The target was a PAS domain-containing protein from Kordiimonadales.

Target sequence (possibly a single domain): MPKNLTFRPLDTSSLSVPRRRLWDLWHKHDGAPDLLDILAADKAFAAKCMIFSFEEGNLSASFVGANIKEREATASGLPKDFIEVYVESHRDFIRQMFARMAATPCGSVGFVERRVVSGQTPVRSRYLCLPIVEADKPVTRFVSVDNGVTYAKAADIPAEKALPTGFTRLTDVSLVRVP

Starting minibinder: GMTKEEVLKRIKELKKEIKEIEKEMAKVEKELIKPFDNGDKKGFPKVAKKYKKVKKRLKKKWKQLRELRRML

Here is the predicted structure of the unmutated complex.
Amino acid sequence: MPKNLTFRPLDTSSLSVPRRRLWDLWHKHDGAPDLLDILAADKAFAAKCMIFSFEEGNLSASFVGANIKEREATASGLPKDFIEVYVESHRDFIRQMFARMAATPCGSVGFVERRVVSGQTPVRSRYLCLPIVEADKPVTRFVSVDNGVTYAKAADIPAEKALPTGFTRLTDVSLVRVP
Amino acid sequence: GMTKEEVLKRIKELKKEIKEIEKEMAKVEKELIKPFDNGDKKGFPKVAKKYKKVKKRLKKKWKQLRELRRML
Repeated sequence: MPKNLTFRPLDTSSLSVPRRRLWDLWHKHDGAPDLLDILAADKAFAAKCMIFSFEEGNLSASFVGANIKEREATASGLPKDFIEVYVESHRDFIRQMFARMAATPCGSVGFVERRVVSGQTPVRSRYLCLPIVEADKPVTRFVSVDNGVTYAKAADIPAEKALPTGFTRLTDVSLVRVP
Repeated sequence: GMTKEEVLKRIKELKKEIKEIEKEMAKVEKELIKPFDNGDKKGFPKVAKKYKKVKKRLKKKWKQLRELRRML
């Protein structure tokens, strides 16, 4: 069962370059950056970004950066509902997290973990996700960035908590207040 | 001024207009990706200009919707 989501102060001085760039871009556009703002920034940054909608418990992407496409694509391509990339037991947590982020509104930070190759340690990346906030509109869209740095993690996860090959989970998630 | 019935009717029409512009916006967003990926220095600015025009129309419609809702 996922634990309660808690707010933690975001130490902007300790953010990785990609996450700091998203944070700065978000503020530059008063909480409402759009696809053009992401694409115009630079190609390497856009490759680490994603824009998606959370509606009716589903995640649909309007933009998936090239690095994320390489990581998340299957033989059948990218999923229509990105909830499907998460291991089944984690999906309710993901829905609850996005519901909280939309309602507050707020962002989140944590780690994206994905097992790419059976029998090997999952790859691990830090992320920042921020709500796209426009006046008098409900929050349904989000912009995220993975920092692009993959940390090897020891394959010491117990079998009952093992992350199946091809699946993703979020760990160490904290909510981030936005102005 | 408008009656409550006239305001409600216009809100319904405006929501439909907004949905159509949102469909156009999604189409133009997809149109941005290929010239961006290809580094098309002529094509990308053209689609970007189209994107900005559609976004401006959408913002205007949302402003109108906000004004009408305040009348209720």

Every structure and binding outcome here was computed, and none was measured.

## Trial 1

With L32Q+D37E, predicted binding deteriorated sharply from the starting design, which stayed the running best. Binder L32 had packed against target L35 and L39, and binder D37 had hydrogen-bonded to target K43 through the backbone. The variant had no reliable pose. A polar glutamine between leucines was a plausible cause.

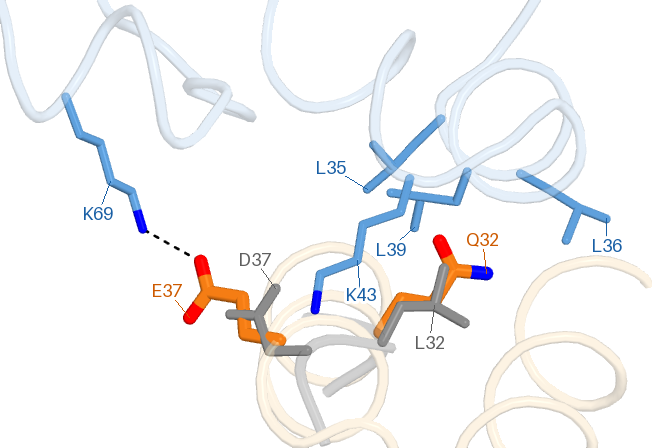
L32Q+D37E near target L35, L39 and K43, with old side chains gray, new ones orange and target residues blue. Only one of the repeated predictions is pictured each time, with dashes for its possible hydrogen bonds; the text follows the consensus of the predictions, so the two can differ.

## Trial 2

Introduced into the binder, E29D+L32M+K55L+R66H gave a far lower predicted affinity, with no dependable pose. Binder E29, K55 and R66 had formed salt bridges with target R141, D34 and D136, respectively. Shortening one partner and neutralizing two, while also changing the leucine contact at 32, left several possible causes.

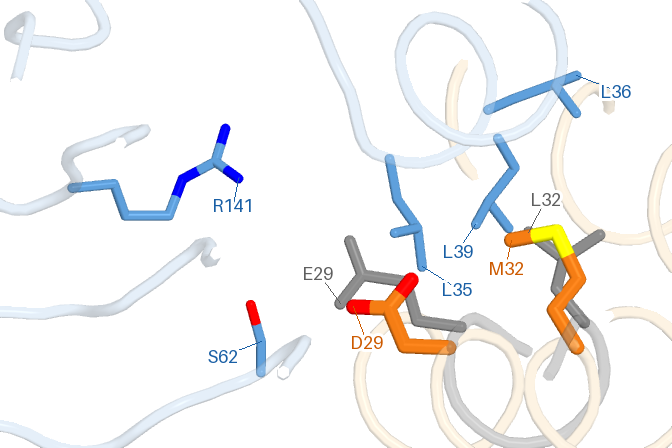
L32M and E29D near target L35, L39 and R141.

## Trial 3

Engineered into the running best, F36L+K55E greatly loosened modelled binding, and the complex could not be placed with confidence. The binder lost the ring that had lain against target L39, K43 and A46. It also put an acid where K55 had paired with target D34, which may have caused repulsion.

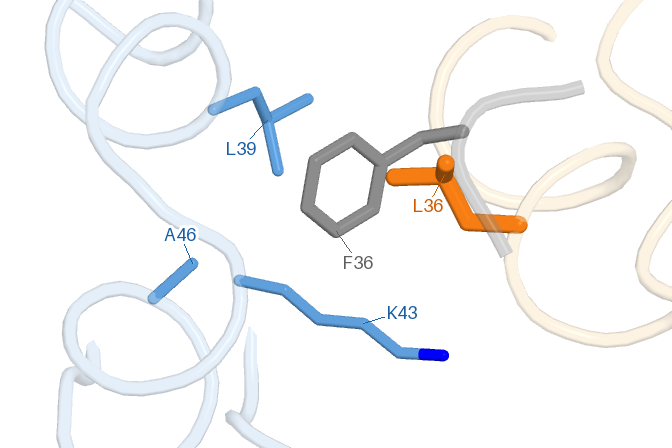
F36L beside target L39, K43 and A46.

## Trial 4

The predicted interface for K55T+W62E was about as good as that of the running best, which was kept. Binder T55 only grazed target D34, so that salt bridge appeared dispensable here. Binder E62 traded packing on target K137 for a salt bridge with it, a gain perhaps offset by the like charge of nearby target E134.

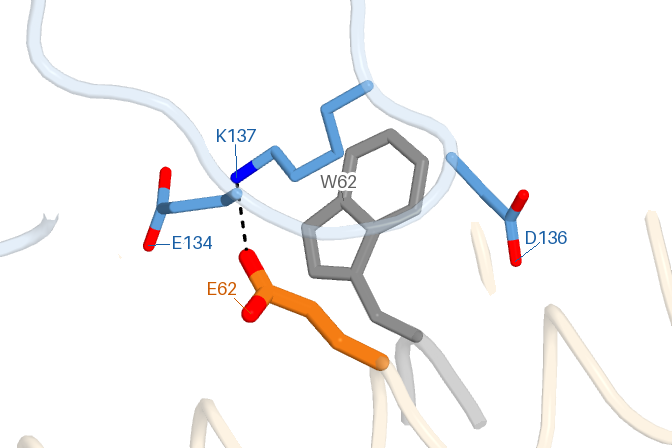
W62E among target E134, D136 and K137.

## Trial 5

Within the binder, F36Y+K59Q increased predicted affinity, and this became the running best. Binder Y36 kept an aromatic ring on target L39 and K43 but left A46, while position 59 made no lasting contact either way. Binder W62 gained packing on target D136, and binder F44 lost target L36. These shifts did not clearly explain the gain.

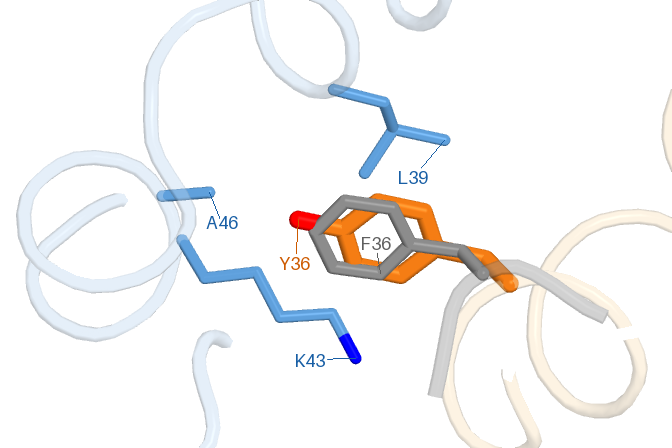
F36Y beside target L39, K43 and A46.

## Trial 6

With E17Q+E31Q, modelled binding persisted essentially unchanged, and neither replacement was kept. Neither binder position touched the target steadily before or after, which probably explained why the charges could be spared.

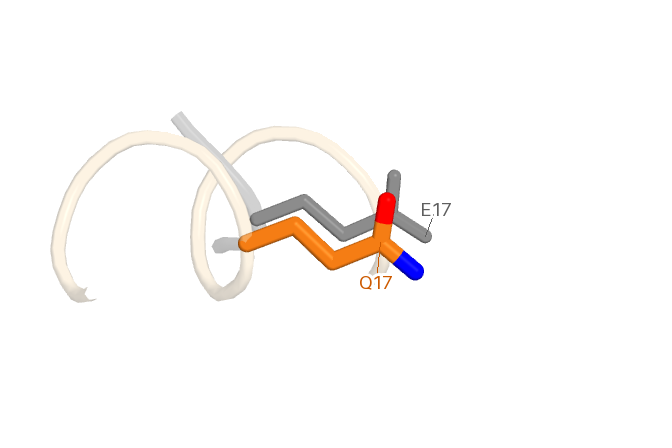
E17Q, with no target residue close enough to draw.

## Trial 7

Introduced into the binder, P35A+K41E improved the computed affinity and was carried forward. Neither position had a steady target contact, but binder L32, I33 and F44 gained packing on target L39, L35 and L36, respectively, while binder Y36 left target K43. Removing a proline from the first helix may have settled the hydrophobic face, though the loop charge reversal was not tested apart from it here.

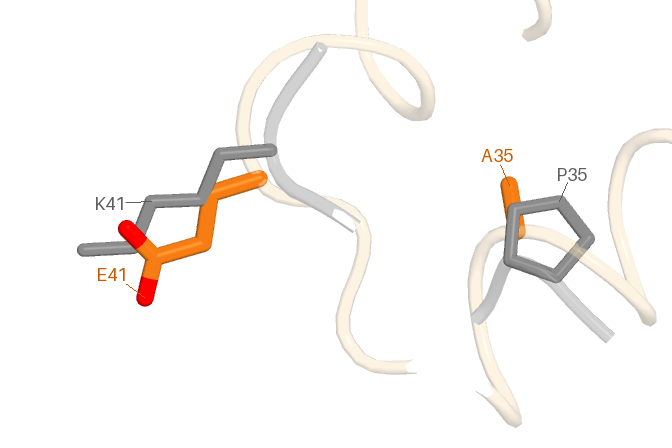
P35A+K41E, with no target residue near enough to show.

## Trial 8

Engineered into the running best, E29F+A48K+Y51W+K55R weakened predicted binding severely and left no trustworthy pose. Binder E29 could no longer pair with target R141. A long, charged lysine replaced binder A48 against target L36, and a larger ring replaced binder Y51 on target D34, L35 and L36. Crowding was plausible, but no single replacement could be blamed.

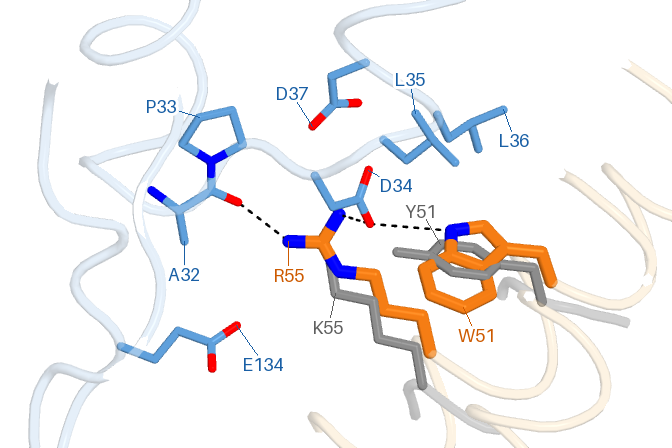
Y51W and K55R near target D34, L35, L36 and E134.

## Trial 9

The modelled interface for Y36W+F44S+K55R+W62F was far worse than that of the running best. Binder W36 reached target L36, L39 and A40 and hydrogen-bonded to the L39 backbone, but binder S44 gave up the phenylalanine's packing on both leucines. Binder R55 switched from target D34 to E134, close to the like charge of R141. Binder F62 held only target K137, and binder Y51 lost its hydrogen bond to the target L35 backbone. The losses apparently outweighed the new contacts.

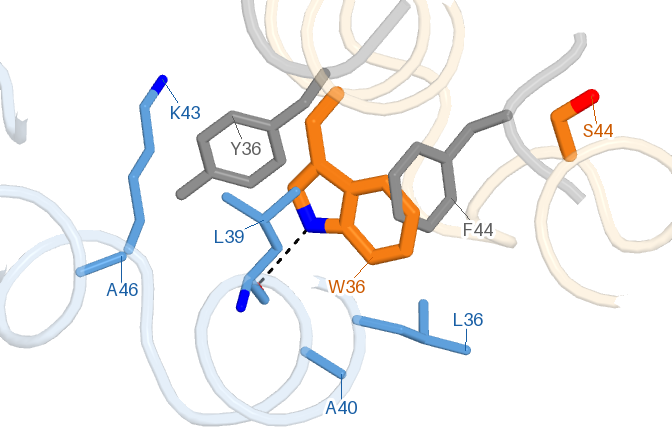
Y36W and F44S around target L36, L39 and A40.

## Trial 10

Within the binder, E31Q+D37E did not appreciably alter predicted affinity, and the running best stood. Binder D37 by now formed a salt bridge with target K69, and the longer glutamate preserved it. Position 31 again had no steady contact.

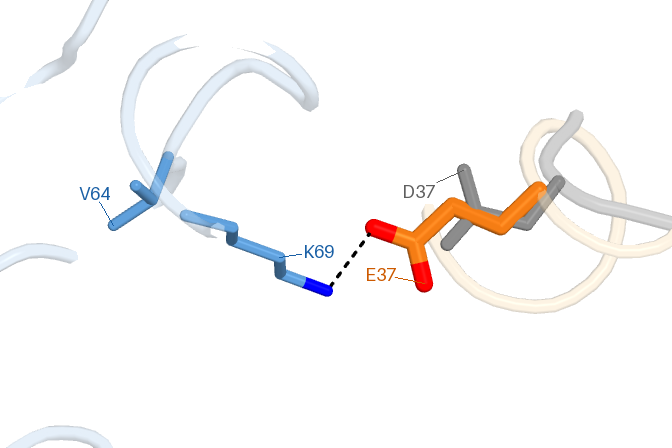
D37E near target V64 and K69.

## Trial 11

With K9A+D37E, computed binding again stayed about level, and the pair was not adopted. Binder position 9 made no lasting contact, and E37 still paired with target K69. Either acid seemed to serve, which pointed toward L32Q as the problem in trial 1, albeit in a different background.

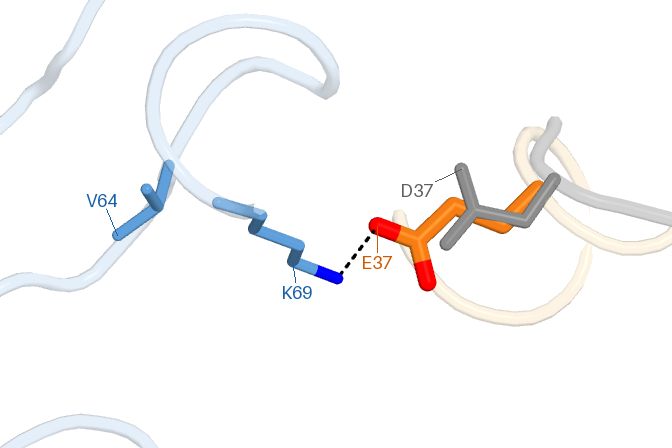
D37E beside target V64 and K69.

## Trial 12

Introduced into the binder, A48L+K63H badly compromised the predicted affinity. Binder L48 still packed on target L36, but binder L32 lost that residue, and binder F44 lost both target L36 and L39. A new hydrogen bond from binder Y51 to target D34 did not compensate. Since position 63 only brushed target D136 either way, the bulkier leucine probably wedged its neighbors off the patch.

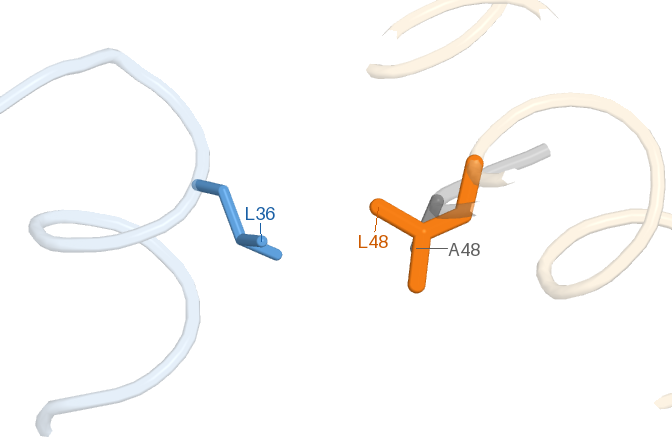
A48L against target L36.

## Trial 13

Engineered into the running best, D37E+Y51F+K63R+R66G tightened modelled binding, and all four replacements were carried forward. Binder F51 kept its packing on target D34, L35 and L36 without the tyrosine's hydrogen bond, and binder E37 kept target K69. At target D136, binder G66 gave up the salt bridge and binder R70 took it over, while R63 remained marginal and W62 lost contact. The source of the gain was not isolated.

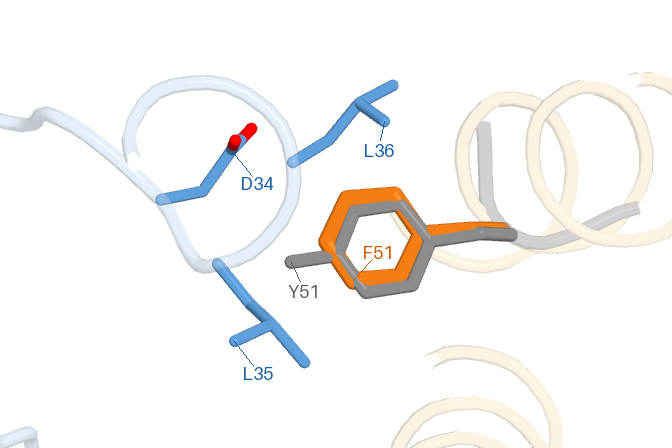
Y51F against target D34, L35 and L36.

## Trial 14

The predicted interface for I33F+W62H was much poorer than that of the running best. Binder F33 kept target F63 but lost L35, as did binder F51, suggesting that the ring fitted less well than isoleucine. The smaller binder H62 kept target K137 but lost P138.

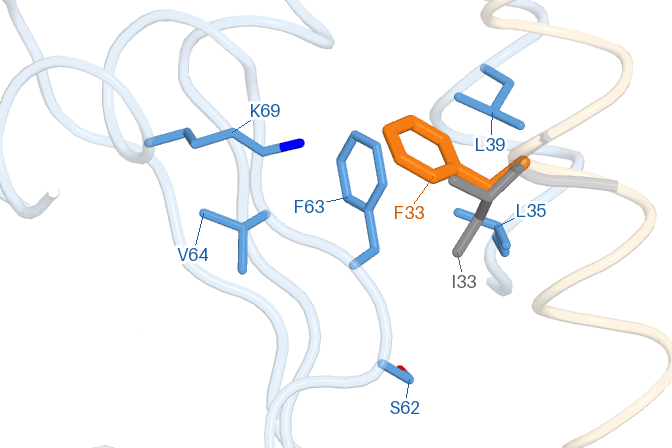
I33F near target L35, L39 and F63.

## Trial 15

Within the binder, E41K+P45A left expected affinity about the same and was not kept. Neither position contacted the target steadily. Restoring K41 at no evident cost hinted that P35A had mattered more in trial 7, although P45A clouded the comparison.

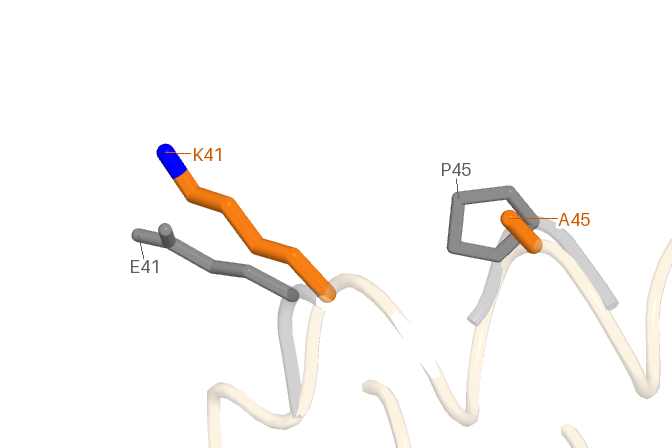
E41K+P45A, with no target residue within drawing range.

## Trial 16

With E22I+A48S+K55F+R63E, predicted binding deteriorated greatly. Binder F55 lost the salt bridge to target D34, and binder S48 put a hydroxyl against hydrophobic target L36. Binder positions 22 and 63 lost faint contacts with target K137 and D136. The pairing of binder E29 with target R141 and the packing of binder W62 on target P138 also disappeared. Given trial 4, losing the D34 bridge was unlikely to be the whole explanation.

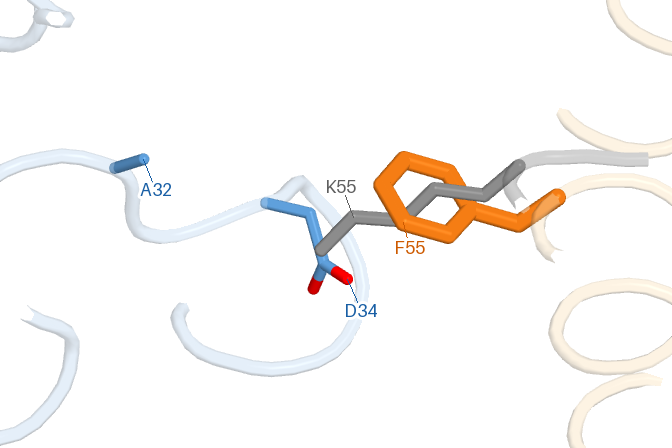
K55F near target A32 and D34.

## Trial 17

Introduced into the binder, I33S+F51V+W62E+G66K gave a much weaker computed affinity. Binder S33 only skimmed target L35, L39 and F63, and binder V51 made no steady contact. Binder E62 and K66 formed salt bridges with target K137 and D136, and binder Y36 hydrogen-bonded to the target K43 backbone. However, binder E29 and R70 lost their bridges, and binder K55 lost packing on target D34. The new polar contacts apparently could not replace the hydrophobic ones.

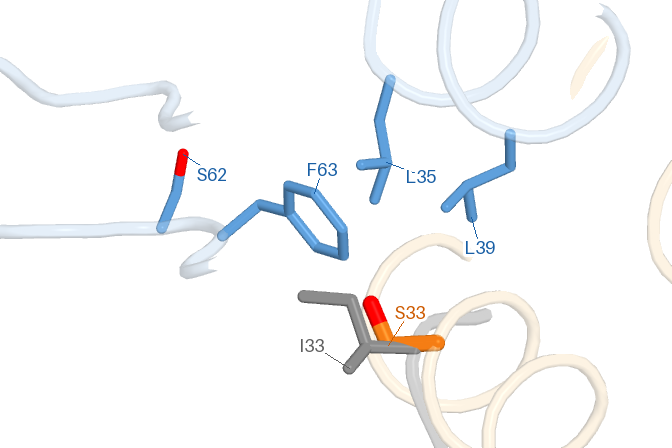
I33S near target L35, L39 and F63.

## Final design and target preferences

The overall best came from trial 13 and carried P35A+F36Y+D37E+K41E+Y51F+K59Q+K63R+R66G. It had a confidently modelled interface and was predicted to bind far better than the start.

Final sequence: GMTKEEVLKRIKELKKEIKEIEKEMAKVEKELIKAYENGDEKGFPKVAKKFKKVKKRLQKKWRQLGELRRML

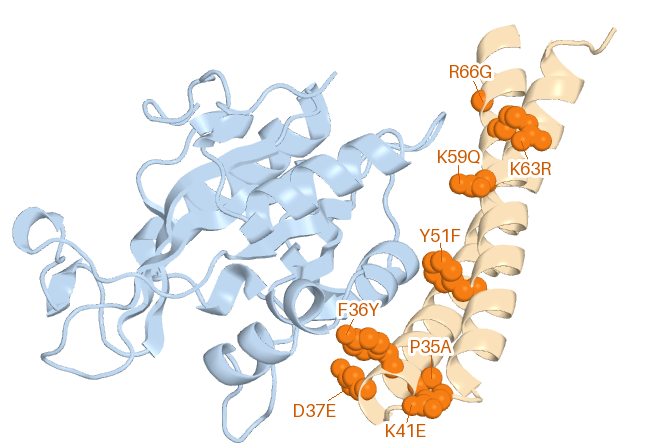
The final complex, with the target pale blue, the binder pale orange and side chains changed from the start as orange spheres.

The predictions favored close hydrophobic cover of target L35, L36 and L39, extending to F63. On the binder, that meant aliphatic L32 and I33, aromatic rings at 36, 44 and 51, and a small alanine at 48, with K52 also lying against target L36. The ring at 51 did not need a hydroxyl.

Around this patch, the favored design paired binder E29 with target R141, an acid at 37 with target K69, K55 with target D34, and R70 with target D136. Binder W62 rested on target K137 and P138. This rim seemed more adaptable, since K55T+W62E was tolerated and the partner for target D136 could move.

The predictions argued against polar or smaller replacements in the hydrophobic face, extra bulk at binder 33 or 48, and trading packing for salt bridges. Every trial combined replacements, so these preferences for individual positions remained inferences.